The target was the plasmid maintenance system killer protein from Kitasatospora.

Target sequence: MPTITYHPAATRTLRCLTGPRADRALHHQVCRALERLAVDPRHPGLRTHRHHALPGHLGDRVFGSRVGAGSGWRIHWTWTGRDNIEVVRIGPHP

Starting minibinder sequence: MKIIIRPKDKFGNYRAEINSTEPKDIIEYVREIFKAIGEPISEERLKKIAEGIIKIANNPEQLYGAVQLDGKRILVIDKENGKLKAYVKKL

Modelled complex:
């Protein structure tokens, strides 16, 4: 079970999603995707794939995982150690 | 006091403050958080969570962040004047 940290960009999105004006369905979908990511990044519902062109990020091992069907949102993340994940972005597909 | 743990607020969030970035203090901070939550945690997982906090604390370019505590909760961390202010947030 990997340890997950959140980059400031992802942290901002999480704060917005838990606020009073948040889209509750999207919040639920993001939380479900993050639960799956925390258990196993290879969970079939995440449809995890390698992402090649995430601006401003070091290294070329950024992965994209899906947030719920039809949302158009993604969780972008990278391995920061053998069992450590950093979530670098949560939001609409770029 | 380096570590302050408050009871869960009316929104279900635990508030915890730490005024140190020393690794041993951060390890104790995580231990106190899980004690306050009332859930067991292995020393191995506790240290991994602490490493995540230390990474945020030691990055001068990073003003805030979060670390996953379990499947339902994150620790949100704000850095102020070289100190960590943090709270547990249920997702």
């Amino acid at each position: 079970m990997p340890t997950i940290t959140y980059h400031p960009a992802a942290t901002r999105t999480l704060r917005c999603l838990t606020g009073p004006r948040a889209d509750r369905a999207l919040h639920h979908q993001v939380c479900r995707a993050l639960e799956r990511l925390a258990v196993d990044p290879r969970h079939p519902g995440l449809r995890t794939h390698r992402h090649h062109a995430l601006p401003g990020h070091l290294g070329d091992r950024v992965f994209g995982s899906r947030v719920g069907a039809g949302s158009g949102w993604r969780i972008h993340w990278t391995w920061t150690g053998r069992d450590n994940i950093e979530v670098v972005r949560i939001g609409p597909h770029p | 006091m380096k570590i302050i743990i408050r009871p869960k607020d009316k929104f279900g969030n635990y508030r915890a403050e730490i005024n140190s970035t020393e690794p041993k203090d951060i390890i104790e901070y995580v231990r106190e958080i899980f004690k306050a939550i009332g859930e067991p945690i292995s020393e191995e997982r506790l240290k991994k969570i602490a490493e995540g906090i230390i990474k945020i604390a030691n990055n001068p370019e990073q003003l805030y962040g979060a670390v996953q505590l379990d499947g339902k909760r994150i620790l949100v961390i704000d850095k102020e004047n070289g100190k960590l202010k943090a709270y547990v947030k249920k997702l």

All structures and binding outcomes here were computed predictions, with no experiment behind them.

Carrying A66→Q in its third strand, the binder was predicted to bind more weakly than the starting design. A66 had paired backbone to backbone with target Y6 and rested against that residue. With glutamine, the binder could not be placed reliably on the target. A likely reading was that the paired strands left too little room for a long polar side chain. The swap was dropped.

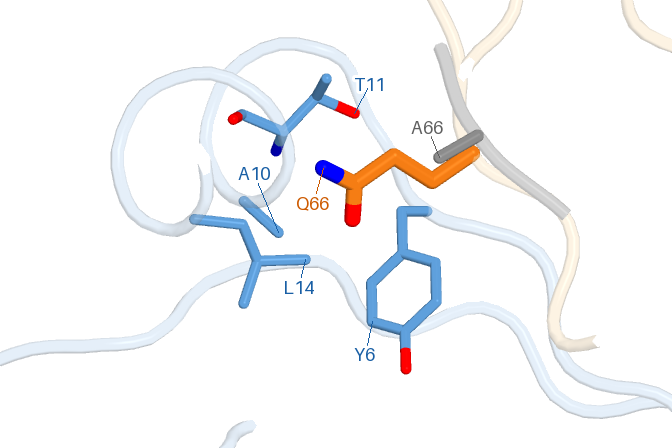
Binder swap A66→Q laid onto the earlier design's pose, with the old side chain in gray, the new one in orange and target Y6, A10, T11 and L14 in blue. Here and below, any dashes link polar atoms that lie close in one sampled model; the text goes by what most predictions agree on, which may be fewer bonds.

V67→Q, one position along the same strand, made predicted binding weaker than in the starting design. The valine had lain against target T5, while the glutamine variant had no dependable bound arrangement. Valine is branched close to the backbone and favors strands, so the swap may have cost both strand stability and a compact contact. V67 stayed.

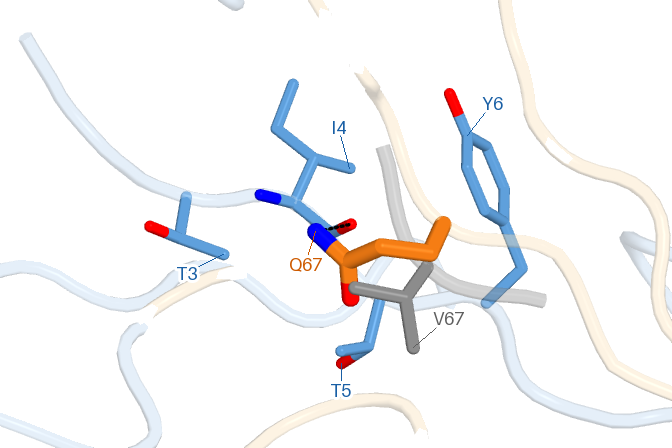
Binder swap V67→Q with target T3, I4, T5 and Y6.

My read on A66→T was a probable loss in predicted affinity against the starting design. Alanine's backbone pairing and close contact with target Y6 gave way to an uncertain placement of the whole binder. Threonine normally suits a strand, so the result suggested that even a modest increase in bulk or polarity was hard to accommodate here. Alanine was kept.

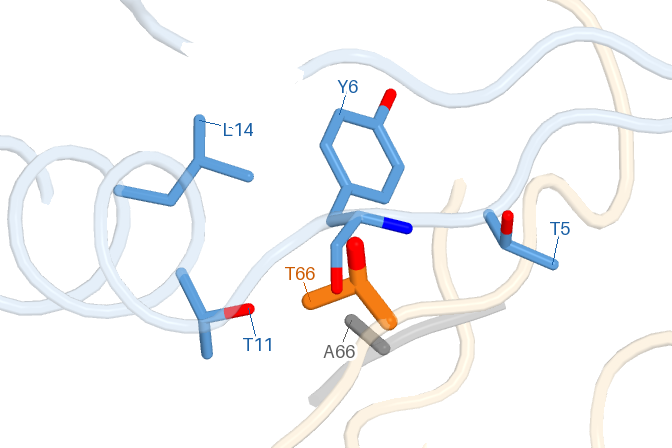
Binder swap A66→T laid onto the earlier design's pose, with target T5, Y6, T11 and L14.

With V67→F, the binder was expected to be weaker than the starting design. No trustworthy complex emerged to show whether the ring could take over valine's contact with target T5. Since both a polar and an aromatic replacement had lost ground, valine's small, branched shape seemed to matter more than hydrophobicity alone. The swap was set aside.

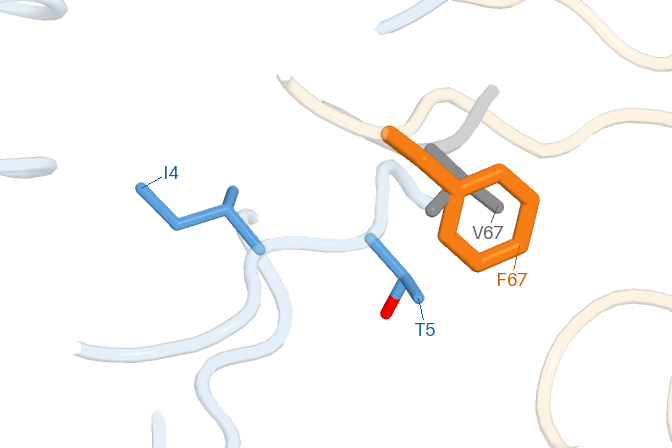
Binder swap V67→F superimposed on the earlier design's pose, with target I4 and T5.

I74→M, in the binder's fourth strand, weakened modelled binding relative to the starting design. Isoleucine had sat against target Y6, but the methionine variant found no convincing position on the target. Methionine is also hydrophobic, though unbranched and more flexible, and it perhaps offered the tyrosine a less well-defined surface. I74 was retained.

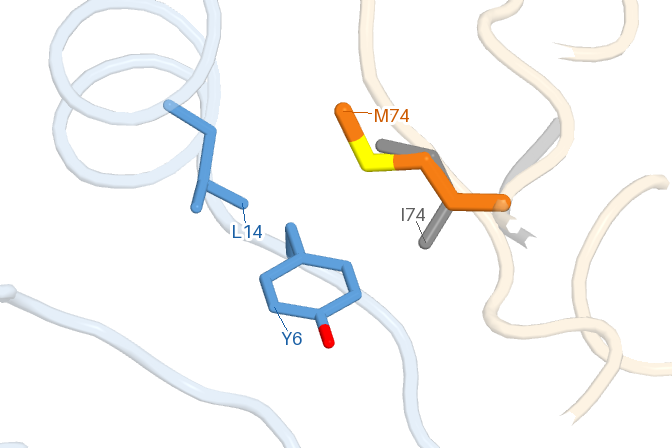
Binder swap I74→M with target Y6 and L14.

I read D70→N, in the binder's third strand, as a gain in predicted affinity over the starting design. Neither aspartate nor asparagine kept a consistent contact with the target, so the contacts did not explain the result. The swap removed a negative charge with little change in size, which left an indirect electrostatic or conformational effect as a possibility. It was carried forward, and this became the best design so far.

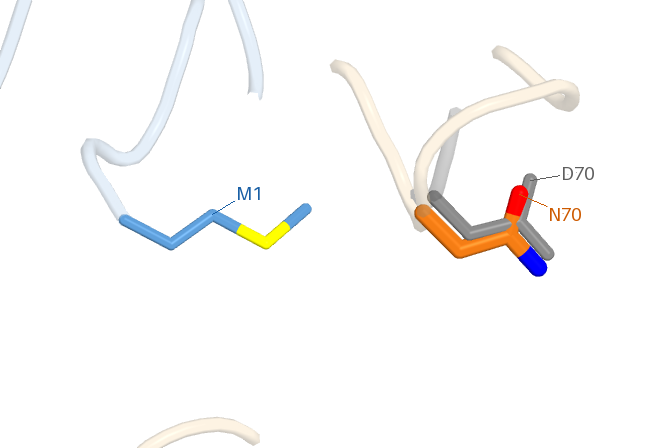
Binder swap D70→N with target M1.

Carrying G65→Y in its third strand, the binder was predicted to be far weaker than the best design so far. Glycine had only grazed target Y6 and T11, and with tyrosine the binding geometry became uncertain. Those light contacts did not necessarily mean there was room to fill: a large ring beside the backbone pairing at binder A66 could have pushed the strands apart. Glycine stayed.

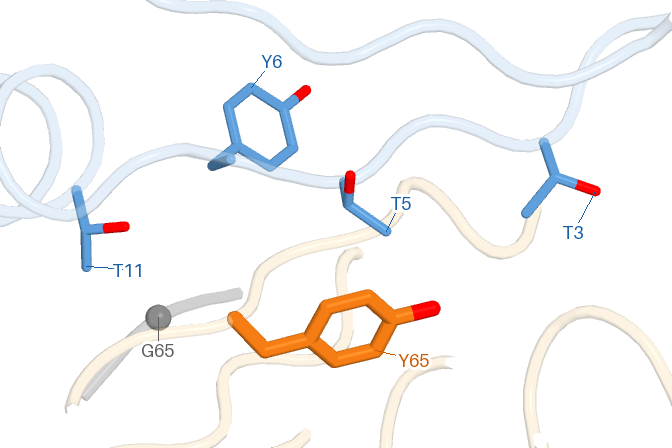
Binder swap G65→Y laid onto the earlier design's pose, with target T3, T5, Y6 and T11.

Q62→I, in a binder loop, made computed binding much weaker than in the best design so far. Glutamine had leaned on P8 in a target helix, whereas the isoleucine variant could not be positioned with any certainty. A hydrophobic side chain can suit proline, but branching near the backbone may have disturbed this loop or shortened its reach. The swap was not kept.

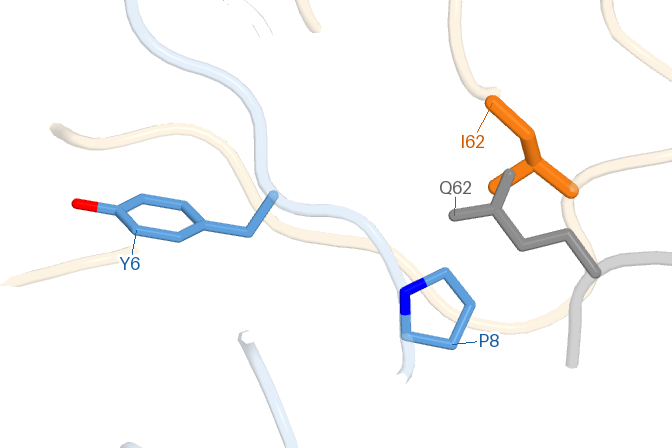
Binder swap Q62→I with target Y6 and P8.

For Y64→I, in the binder's third strand, my read was a loss in predicted affinity against the best design so far. Tyrosine had covered target P8, T11 and R12 and hydrogen-bonded to R12. Isoleucine still met P8 and T11 and now reached R15, but it no longer engaged R12. I inferred that a purely nonpolar side chain was a poorer partner for this arginine-bearing stretch of helix, and Y64 remained.

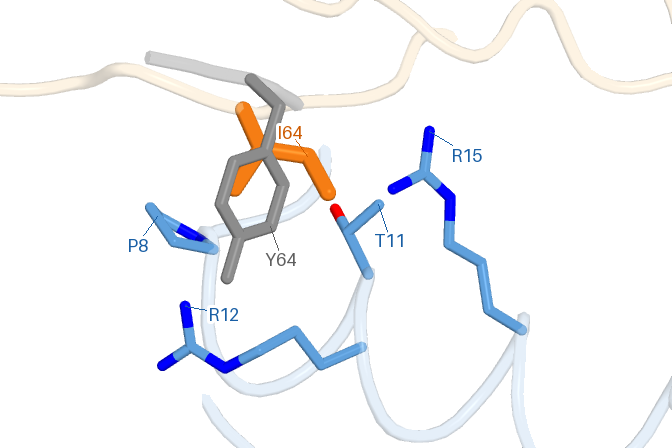
Binder swap Y64→I with target P8, T11, R12 and R15.

With Q62→V, the binder was modelled as much weaker than the best design so far. Glutamine's contact with target P8 was again replaced by an unresolved binding arrangement. Valine and isoleucine are both nonpolar and branched near the backbone, so their shared outcome suggested that this loop needed glutamine's flexibility, length or polarity, without showing which. Q62 was kept.

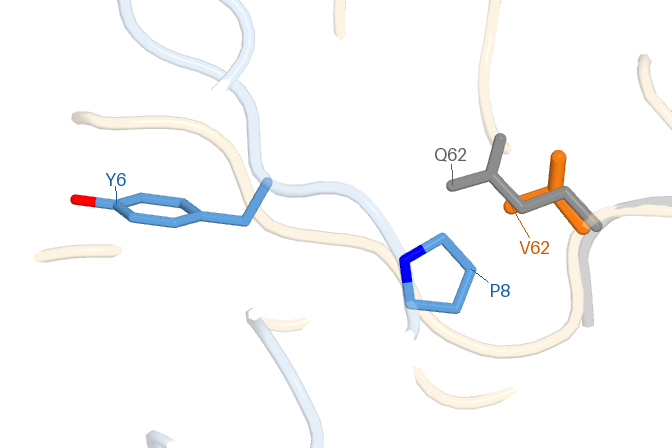
Binder swap Q62→V superimposed on the earlier design's pose, with target Y6 and P8.

I74→Q made predicted binding weaker than in the best design so far. Where isoleucine had pressed against target Y6, glutamine only brushed Y6 and L14. Elsewhere, binder K55 gained a salt bridge to target E86, and binder Q62 a hydrogen bond to the target Y6 backbone. Binder Y64 picked up target R15 but lost its contact with P8 and its hydrogen bond to R12, while binder K89 stopped resting on target T18. Together with the methionine result, this pointed to a need for a firm hydrophobic surface against Y6. The swap was dropped.

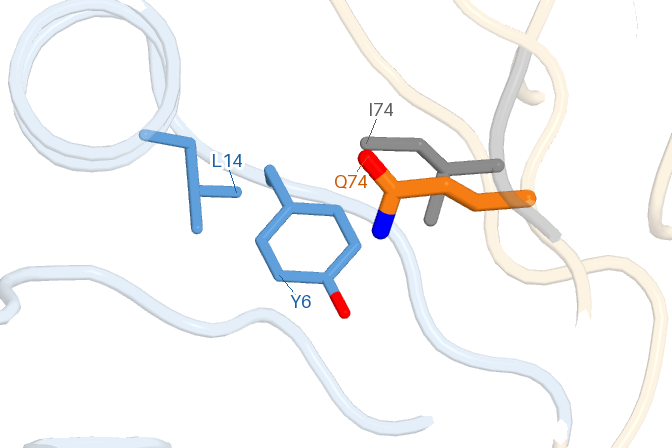
Binder swap I74→Q with target Y6 and L14.

My read on A66→G was a large loss in expected affinity against the best design so far. Glycine could in principle make the same backbone hydrogen bonding to target Y6 as alanine, yet no reliable complex formed. Removing the methyl group probably loosened the strand and took away a close contact. With larger and smaller residues both faring worse, alanine appeared to be the size that fitted, and it stayed.

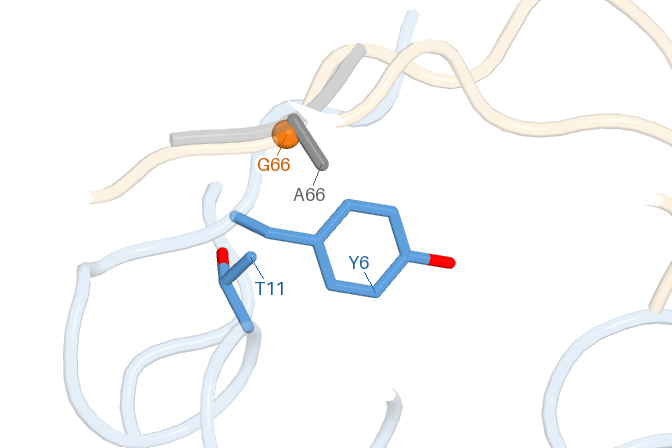
Binder swap A66→G with target Y6 and T11.

Carrying G71→V in the loop after its third strand, the binder was predicted to be far stronger than the best design so far. Glycine had scarcely reached target E35, whereas valine settled against both E35 and V39 on a target helix. Binder Y64 also gained contact with target R15, and binder Q68 with target M1. Binder K89 gained a hydrogen bond to target H27 and no longer lay closely against T18. Valine plausibly filled a vacant patch formed by V39 and the nonpolar stem of E35, helping to seat the wider interface. V71 was carried forward with N70.

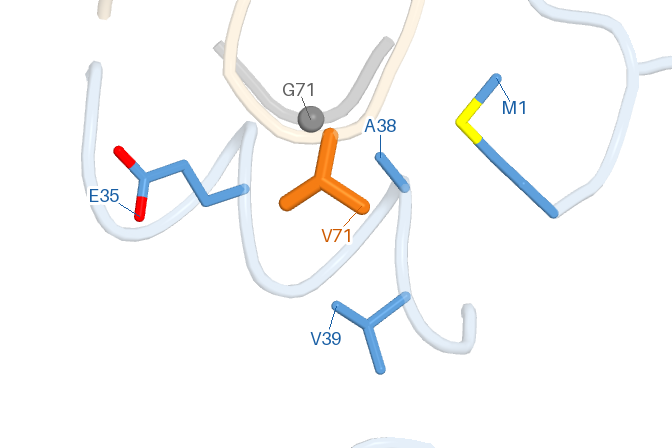
Binder swap G71→V with target M1, E35, A38 and V39.

L91→Y, at the binder's C-terminus, made modelled binding much weaker than in the best design so far. Leucine had nestled among C31, L34 and E35 on the target helix, and tyrosine kept only C31. Binder K72 came into contact with target E35, but binder Q68 lost target M1 and binder K89 lost its hydrogen bond to target H27. The larger, flat ring seemed unable to fit where leucine had, so the gain in size bought less contact. L91 remained.

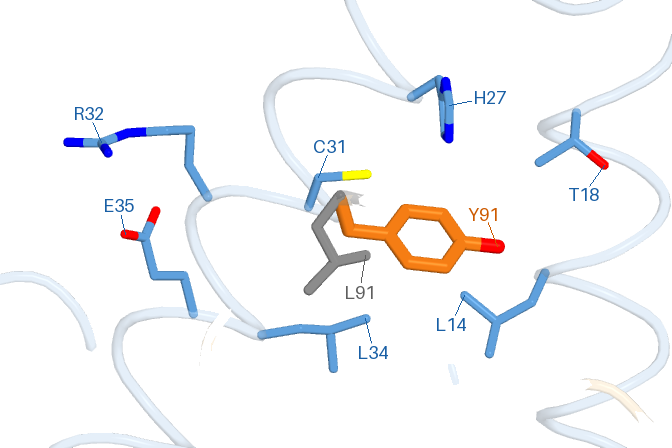
Binder swap L91→Y with target L14, T18, H27, C31, R32, L34 and E35.

I read Q68→L, in the binder's third strand, as a large drop in predicted affinity from the best design so far. Glutamine had contacted target M1 and I4, paired with the I4 backbone and hydrogen-bonded to Y6. The leucine variant had no well-supported placement. Leucine's side chain cannot form hydrogen bonds, so the loss of a polar link to target Y6 was a plausible cause. The swap was set aside.

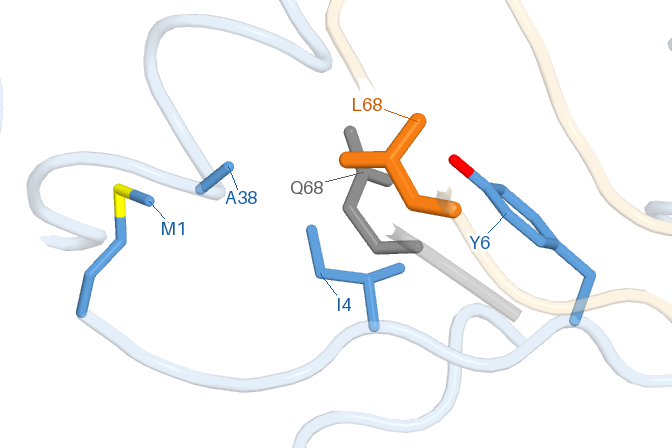
Binder swap Q68→L with target M1, I4, Y6 and A38.

With K89→F in its fifth strand, the binder was predicted to bind about as well as the best design so far. Lysine had hydrogen-bonded to target T18 and H27, while phenylalanine lay against T18, H27 and C31. The new nonpolar contact apparently made up for the lost hydrogen bonds, suggesting that this site accepted either chemistry. With no clear gain, K89 was retained.

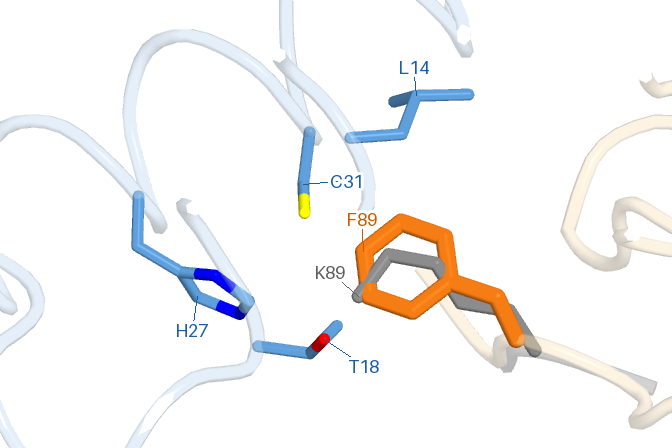
Binder swap K89→F with target L14, T18, H27 and C31.

Y64→E made predicted binding stronger than in the best design so far. In that design, tyrosine had rested on target T11 and R15. Glutamate contacted P8, T11 and R12 and formed salt bridges with R12 and R15, and the backbone of binder I77 gained a hydrogen bond to target R15. This fitted the earlier isoleucine result: the site seemed to favor a side chain that could both lie along the helix and offer the arginines a polar partner, especially a negatively charged one. E64 was carried forward with N70 and V71.

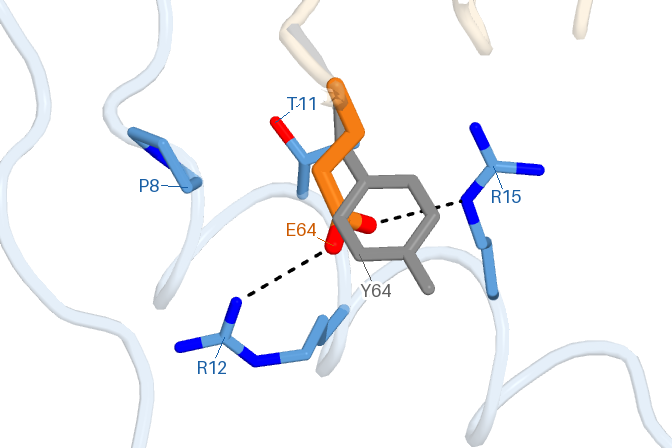
Binder swap Y64→E with target P8, T11, R12 and R15.

My read on V71→R was a loss in computed affinity against the best design so far. Valine had fitted closely against target E35 and V39, but arginine only skimmed them and made no salt bridge to E35. Binder K48 gained a salt bridge with target D83, while binder E64, Q68 and I74 lost contact with target T11, M1 and Y6, respectively. As with glycine, the patch appeared poorly filled, and an opposite charge nearby did not compensate. V71 stayed.

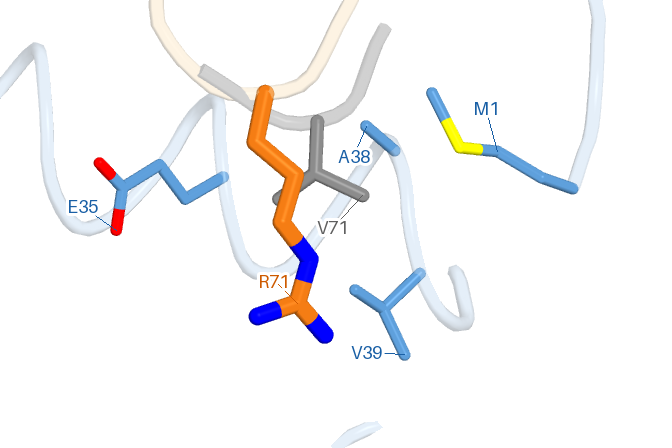
Binder swap V71→R with target M1, E35, A38 and V39.

The best design of the series carried Y64→E, D70→N and G71→V, and it was predicted to bind far better than the starting design, with a confidently modelled interface.

Final sequence: MKIIIRPKDKFGNYRAEINSTEPKDIIEYVREIFKAIGEPISEERLKKIAEGIIKIANNPEQLEGAVQLNVKRILVIDKENGKLKAYVKKL

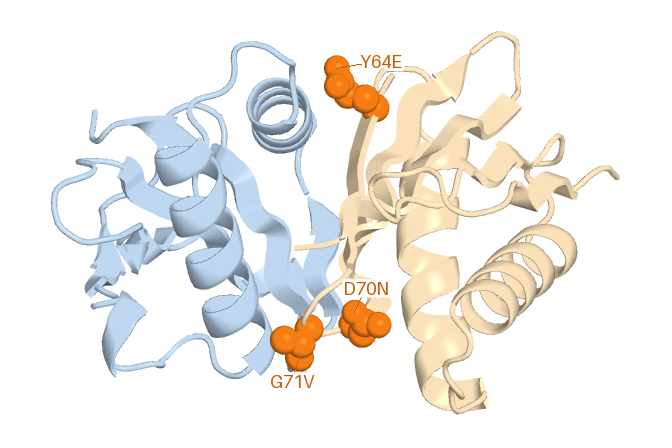
The whole final complex, with the target in pale blue, the binder in pale orange and the side chains that differ from the start (E64, N70 and V71) as orange spheres.

Against this target, the predictions favored a binder strand paired with the target's N-terminal strand, through backbone hydrogen bonds from binder A66 to target Y6 and from binder Q68 to target I4. Around that pairing, they preferred glycine at binder position 65, alanine at 66 and a hydrogen-bonding glutamine at 68. Branched hydrophobic residues supported it, with binder V67 against target T5 and binder I74 against target Y6.

On the target's helices, the predictions favored glutamine at binder position 62 beside target P8, and an acidic side chain at 64 for target R12 and R15. They also favored aliphatic residues, with valine at binder position 71 against target E35 and V39, and leucine at 91 against target C31, L34 and E35. Binder K72 added a salt bridge to target E35, although it sat near the like charge of R32, and binder V76 and the I77 backbone helped hold target R15. Binder position 89 accepted lysine or phenylalanine, and asparagine was preferred to aspartate at 70 for reasons the contacts left open.

In the binder, the predictions argued against added bulk at 65 or 66, glycine at 66, and glutamine or phenylalanine at 67. They also disfavored branched nonpolar residues at 62, 64 and 68, glycine or arginine at 71, flexible unbranched side chains at 74, and tyrosine at 91.